The target is a PBECR4 domain-containing protein from Leuconostoc.

Target sequence: MDLKNSKVDQKNILNKLQKAALFFKEHFVNKTVTYTYFKGKRVSVTVYIKFVPRNFQHLVGIRYDLGGGKFWEHVLNGNVSWNKVHLTSYASRVLKRRSGDNRTNFEKKLNAMSYVEGIVRQNARICEDGNLCGVDFTHLIRTNKQTIGLATGSSKNKYEFFLSNLDLTSVYGSDYSGFVVDRIASYNSDDDLIKVYFERDIKAEKLKKRNKIIKNKGRKAV

Starting minibinder sequence: MRFEVLQRSRSETIEVDAVRYEVEDGRVYLLLFDDETGTITTREYPGSLRRSRRPGTYVVEVDD

Modelled complex:
């Protein structure tokens, strides 16, 4: 991959960056997205998520000489200055040594970002505070399949902001399975509901279980 | 995470709280999270990163 000299690589990467940017623009820009889950039977927890466009470069593993705000604009407009793009690297050499994973940090983040639509879908999962891949997070919002996790940082109010994208395909074990999300909804700046992406129908699930029990009781052996 | 930034030319140590770090080609990048705005800013130091003997602390040795 040669982002400074290859027009083909530049076009391919731009398309992937634009798809990711359009996802965040559609669902998160100027909005609050809520994730609600239950801890056991009695405790409902709601997490309030915001997205800051200038942070996008950090979610995709890029440091842009013109700054994160310009990176966001240039990705959406299709006029990225590739000579001003730097691919970031974490302690990925340490992780690569353990896992045998030869992908760069940028390749991992970009691959994980191809699954990002799952964050606003049924069976999204949420992990409570932790540390993974050298990132301290307040929550980790992940897809049902262990592919992408979006790490959040807490603000001084109830809002949390995306601060990192983690490629979960390279993570060992299942310690980060988290809680199944029961409701995903978005709200405008005046707290008016815009959209319910998913809501678990607990009443319908209880009815199905009750009907299954009644049906089994009514079934006669020969 | 806590970072102690050692600036040898000034015989000073600065403490920095960051949510992430990156190490690339003789440089250390500390990513700071603004808990008022949710924005991430980057501080860049020519130098190296090592773990401190203090738990949860890293040391950035600046080449100045």
């Amino acid at each position: 991959m040669d982002l400074k000299n290859s027009k083909v690589d530049q076009k391919n990467i731009l398309n992937k960056l634009q798809k990711a940017a359009l996802f965040f623009k559609e669902h998160f820009v100027n909005k609050t997205v809520t994730y609600t889950y239950f801890k056991g039977k009695r405790v409902s927890v709601t997490v309030y998520i915001k997205f800051v466009p200038r942070n996008f470069q950090h979610l995709v593993g890029i440091r842009y000489d013109l700054g994160g705000g310009k990176f966001w604009e240039h990705v959406l407009n299709g006029n990225v200055s590739w000579n001003k793009v730097h691919l970031t690297s974490y302690a990925s050499r340490v992780l690569k040594r353990r896992s045998g994973d030869n992908r760069t940090n940028f390749e991992k983040k970009l691959n994980a970002m191809s699954y990002v639509e799952g964050i606003v879908r049924q069976n999204a999962r949420i992990c409570e505070d932790g540390n993974l891949c050298g990132v301290d997070f307040t929550h980790l919002i992940r897809t049902n399949k262990q592919t992408i996790g979006l790490a959040t940082g807490s603000s001084k109010n109830k809002y949390e902001f995306f601060l990192s994208n983690l490629d979960l395909t390279s993570v060992y074990g299942s310690d980060y399975s988290g809680f199944v999300v029961d409701r995903i909804a978005s709200y405008n700046s005046d707290d008016d509901l815009i959209k319910v992406y998913f809501e678990r129908d607990i009443k319908a699930e209880k009815l199905k279980k009750r009907n299954k029990i009644i049906k089994n009781k009514g079934r006669k052996a020969v | 995470m806590r970072f102690e930034v050692l600036q040898r030319s000034r015989s000073e140590t600065i403490e920095v709280d960051a949510v992430r770090y990156e190490v690339e080609d003789g440089r250390v990048y500390l990513l700071l999270f603004d808990d008022e705005t949710g924005t991430i800013t980057t501080r860049e130091y020519p130098g190296s990163l090592r773990r401190s003997r203090r738990p949860g602390t890293y040391v950035v040795e600046v080449d100045d």

All structures and outcomes described here are computed predictions, untested by experiment.

## Candidate 1: E24D

Introduced into the binder, E24D is predicted to be neutral for binding. E24, on the second strand, has no lasting contact with the target, and the shorter aspartate only grazes target R63, H86 and L87. Little seems to be lost or gained, and the starting design is kept.

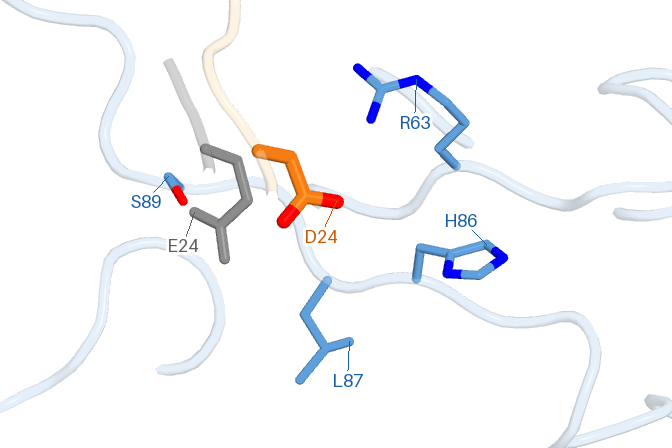
E24D, with the old side chain in gray, the new one in orange and target R63, H86, L87 and S89 in blue. These views use one predicted model apiece and draw its polar contacts as dashes; the description keeps to bonds found in a majority of the models.

## Candidate 2: G38S

G38S leaves the binder's predicted hold on the target far looser. G38, on the fourth strand, hydrogen-bonds through its backbone to N55 in a target helix. With serine, no reliable binding arrangement emerges. The site may need glycine's small size or backbone freedom, and G38 stays.

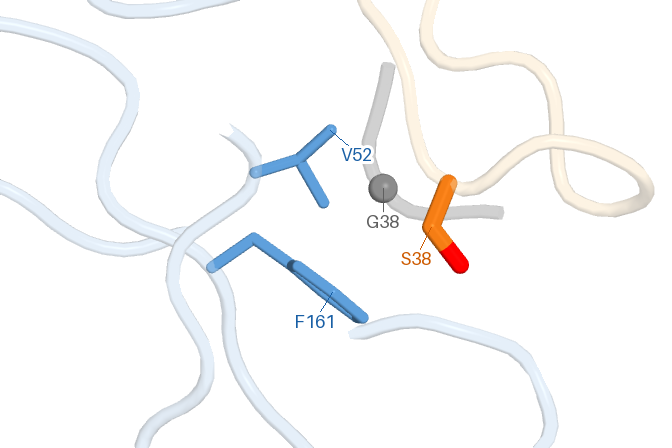
G38S with target V52 and F161.

## Candidate 3: R20P

R20P is expected to make the design bind far worse. R20, on the second strand, lies against target Y90, V135 and S164 and hydrogen-bonds to Y90 and the L163 backbone, though it sits near the similarly positive K109. The proline variant cannot be placed with confidence and is dropped. Proline cannot form those side-chain bonds and may also distort the strand.

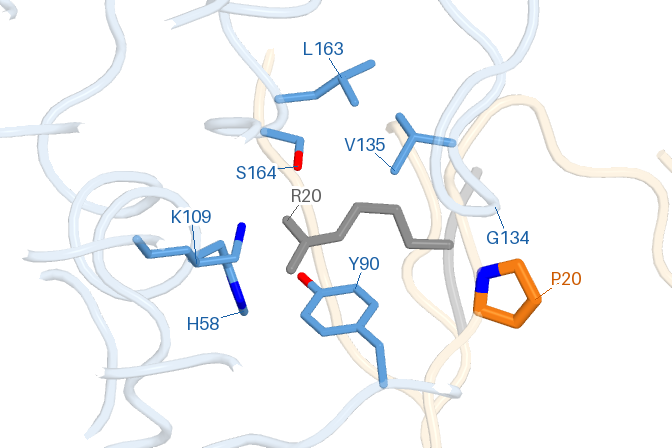
R20P laid onto the earlier design's pose, with target residues including Y90, K109, V135 and S164.

## Candidate 4: V19W

V19W is a neutral change for predicted binding. V19, on the second strand, rests against target L163; tryptophan keeps that contact and also reaches S164. There is apparently room for a large ring but no clear reward for it, so valine is retained.

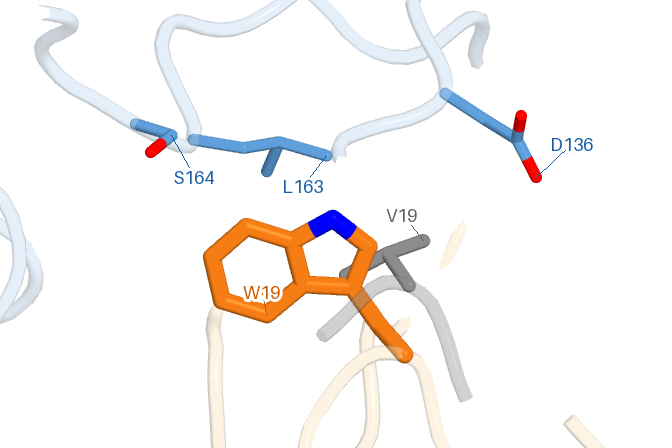
V19W with target D136, L163 and S164.

## Candidate 5: G38Q

G38Q greatly loosens the modelled grip on the target and is discarded. Where glycine offers a backbone hydrogen bond to target N55, glutamine yields no dependable complex. Since small serine fares similarly, any side chain here may be an obstacle.

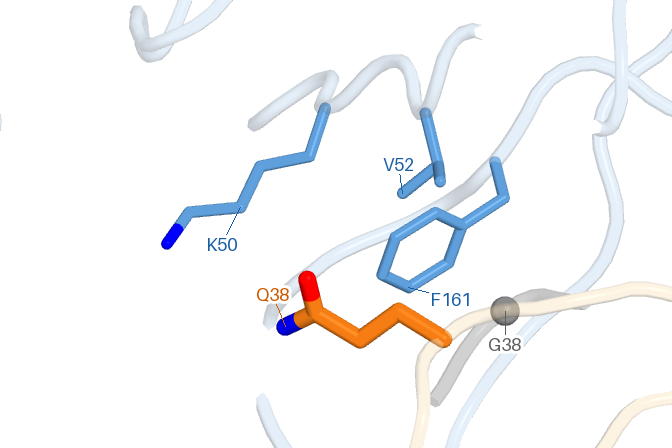
G38Q with target K50, V52 and F161.

## Candidate 6: R20E

With R20E, the design is predicted to bind better. Glutamate gives up arginine's hydrogen bonds to target Y90 and the L163 backbone, but still leans on Y90, hydrogen-bonds to S164 and forms a salt bridge with K109. Turning repulsion from this lysine into attraction probably explains the gain. This candidate becomes the best design so far.

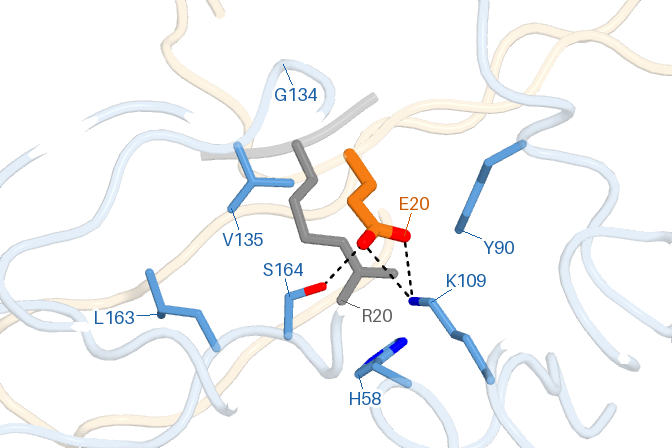
R20E with target residues including Y90, K109, L163 and S164.

## Candidate 7: E20D

Introduced into the best design so far, E20D is a setback for predicted binding. Aspartate loses glutamate's contacts with target Y90, K109 and S164 and pairs with R93 instead, while binder V23 gains a backbone hydrogen bond to target S89. Negative charge alone seems insufficient: glutamate's extra methylene probably supplies the reach to K109. E20 stays.

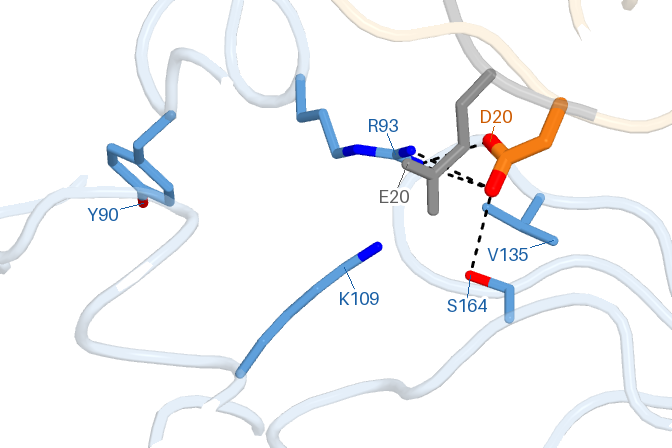
E20D with target Y90, R93, K109, V135 and S164.

## Candidate 8: E24R

E24R leaves the predicted hold about as it was. In the best design so far, E24 forms a salt bridge with target R63, whereas arginine finds no regular partner. Meanwhile, binder E22 gains contact with target S89 and a hydrogen bond to its backbone, which may compensate. Position 24 appears tolerant, and the mutation is not adopted.

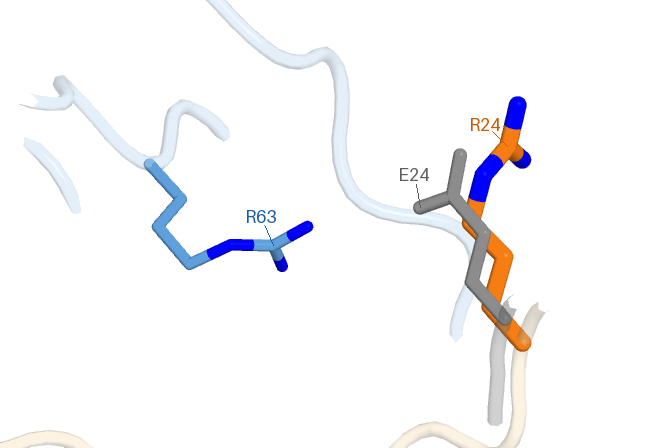
E24R with target R63.

## Candidate 9: Y29K

Y29K is expected to make binding far worse. Y29, on the third strand, lies against target R63, and with lysine the binder's placement becomes uncertain. An aromatic ring is a good partner for arginine's flat, positive tip, whereas lysine would likely repel it. Tyrosine is kept.

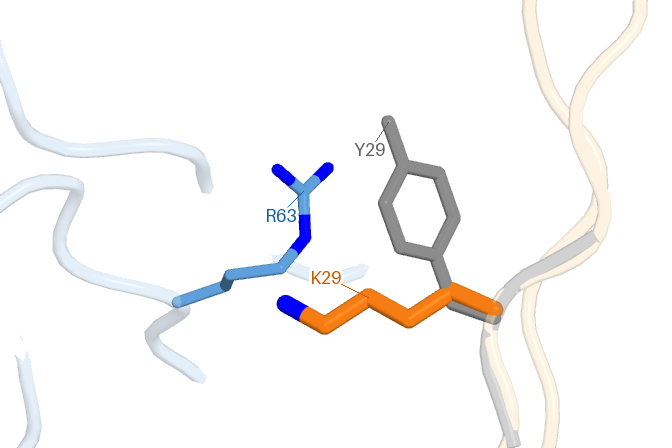
Y29K laid onto the earlier design's pose, with target R63.

## Candidate 10: F33W

F33W is a major setback for modelled binding. F33, on the third strand, nestles against G153, S154, F161 and L163 on the target's strands. Tryptophan gives no trustworthy arrangement, perhaps because its double ring is too broad for this patch, and it is set aside.

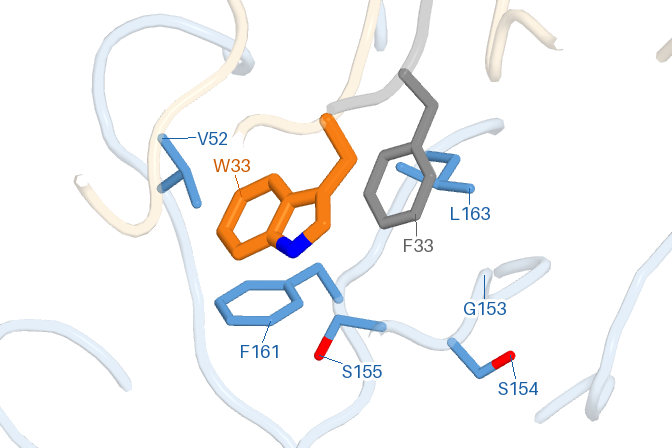
F33W with target residues including G153, S154, F161 and L163.

## Candidate 11: E22D

E22D tightens the predicted hold on the target. On the second strand, aspartate preserves glutamate's salt bridge with target R63 and its contact with T88, hydrogen-bonds to the S89 backbone, and no longer touches Y90. Elsewhere, binder Y21 now meets target Y90, binder M1 meets target G134, and binder E24 hydrogen-bonds to target H86. The shorter acid may let the surfaces settle closer together. The best design so far now carries R20E/E22D.

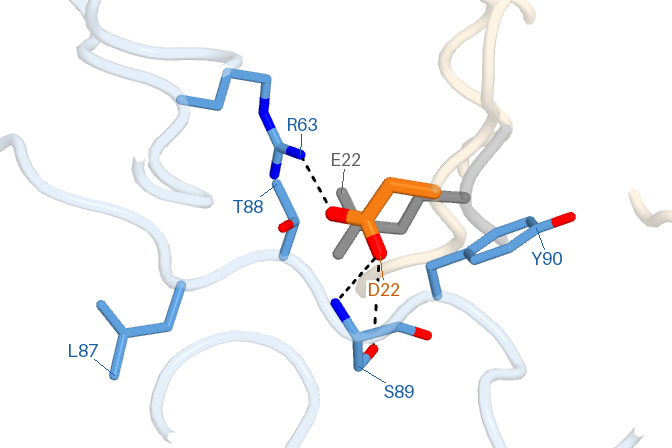
E22D with target R63, L87, T88, S89 and Y90.

## Candidate 12: D22R

With D22R, the design is predicted to bind far worse. Arginine touches and hydrogen-bonds to target T88, but loses the links to R63 and S89 and brings positive charge near K109. Binder Y21 and E24 also let go of target Y90 and H86, respectively. Both charge and length seem ill suited, so D22 stays.

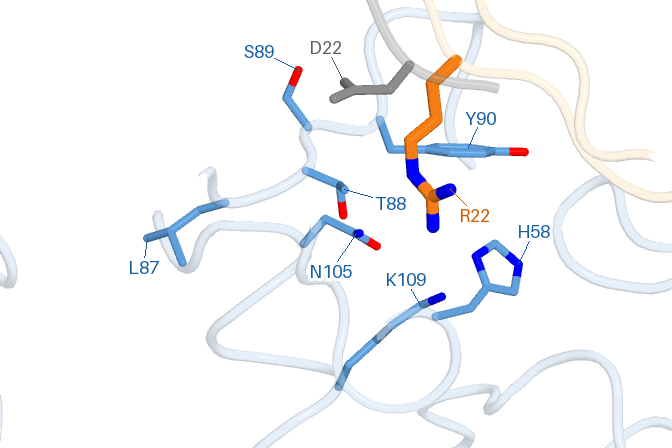
D22R with target residues including T88, S89, Y90 and K109.

## Candidate 13: E20H

Introduced into the best design so far, E20H is a large setback for predicted binding. Here E20 bridges to target K109, hydrogen-bonds to H58 and S164, and rests against H58 and V135. Histidine gives no convincing complex and is dropped. Its mostly neutral ring probably matches neither glutamate's charge nor the flexible reach that glutamate and arginine share.

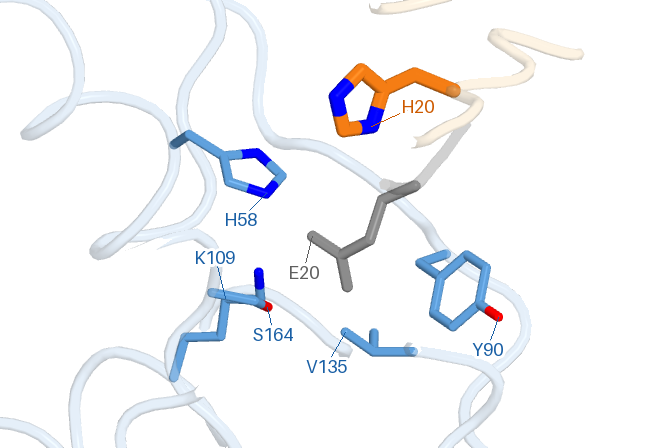
E20H laid onto the earlier design's pose, with target H58, Y90, K109, V135 and S164.

## Candidate 14: D22F

D22F leaves the computed hold far looser. Phenylalanine lies against target T88 and A91 but cannot replace the salt bridge to R63 or the hydrogen bond to S89. Binder Y21 and E24 again lose target Y90 and H86. Added nonpolar surface seems a poor substitute for a compact acid, and D22 is retained.

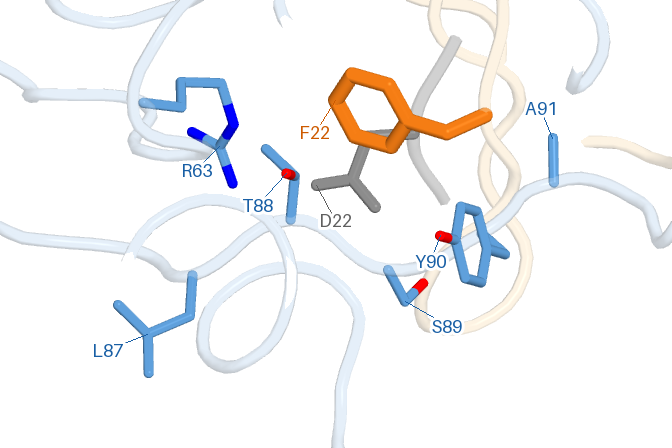
D22F with target residues including R63, T88, S89 and A91.

## Candidate 15: L31D

L31D is expected to make the design bind better. L31, on the third strand, simply rests against H58 in a target helix. Aspartate maintains the contact and adds a hydrogen bond, suggesting that this histidine prefers a polar partner. The mutation joins R20E/E22D in the best design so far.

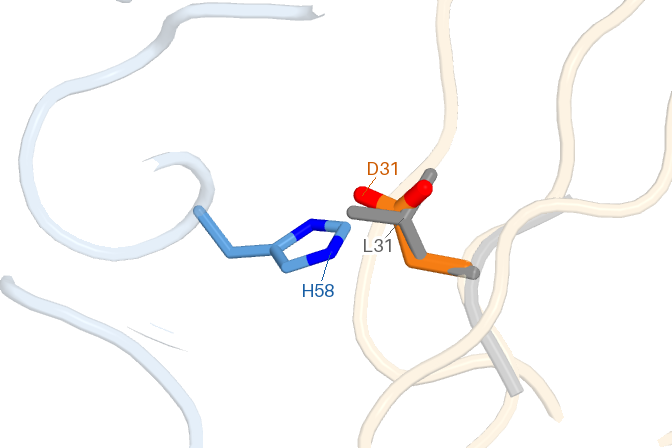
L31D with target H58.

## Candidate 16: F33R

F33R is a setback for predicted binding. Arginine still touches target G153 and L163 and hydrogen-bonds to the S154 backbone, but loses F161, while binder D35 slips away from target S155. Together with the tryptophan result, this suggests that the patch suits a nonpolar ring of phenylalanine's size. F33 stays.

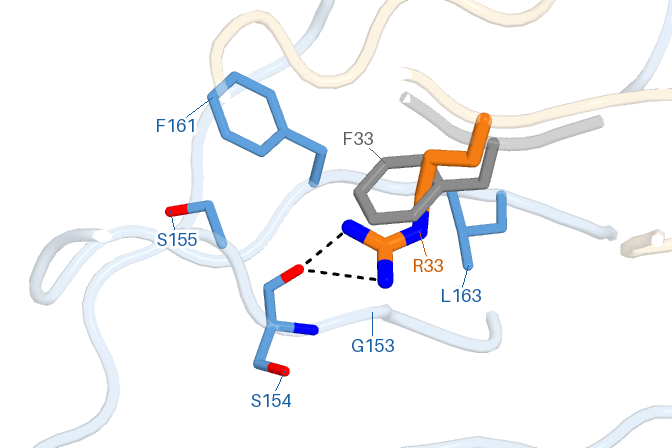
F33R with target G153, S154, S155, F161 and L163.

## Candidate 17: V23A

V23A greatly loosens the modelled hold and is not kept. V23, on the second strand, only brushes target S89, and alanine has no persistent contact. Yet the binder changes position, losing the hydrogen bond from its M1 to target D136, the contact of its D22 with target T88 and the salt bridge from its E24 to target R63. Valine's slight contact hardly explains this; it may instead support the binder's fold, as valine favors strands more than alanine does.

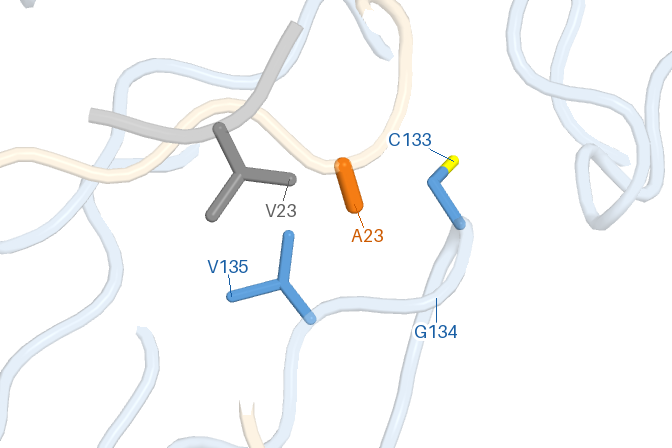
V23A with the old binder laid onto the new pose, and target C133, G134 and V135.

## What the target wants from a binder

The best design overall is candidate 15, which carries R20E/E22D/L31D. It is predicted to bind far better than the starting design, with a confidently modelled interface.

Final sequence: MRFEVLQRSRSETIEVDAVEYDVEDGRVYLDLFDDETGTITTREYPGSLRRSRRPGTYVVEVDD

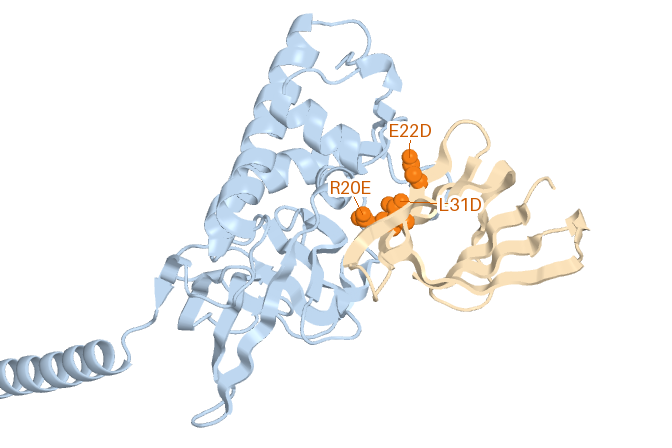
The final complex, with the target in pale blue, the binder in pale orange and the side chains that differ from the start as orange spheres.

The predictions favor acidic side chains of well-matched length facing the target's basic and polar residues. Binder position 20 does best with glutamate, which reaches target K109, Y90 and S164. Position 22 does best with the shorter aspartate, engaging target R63 and S89, and position 31 with aspartate against target H58.

They also favor keeping binder Y29 against target R63, binder F33 on the patch around target F161 and L163, binder G38 beside target N55, and binder V23 despite its slight contact. Binder positions 19 and 24 tolerate the mutations tried. Further contacts, never varied here, join binder M1 to target G134 and D136, binder D35 and E36 to target K156, and binder T39 and I40 to the target helix bearing R54, N55 and H58.

The predictions argue against positive charge at binder positions 20, 22 and 29, proline, histidine or aspartate at 20, an aromatic ring at 22, alanine at 23, larger replacements at 33, and adding a side chain at 38.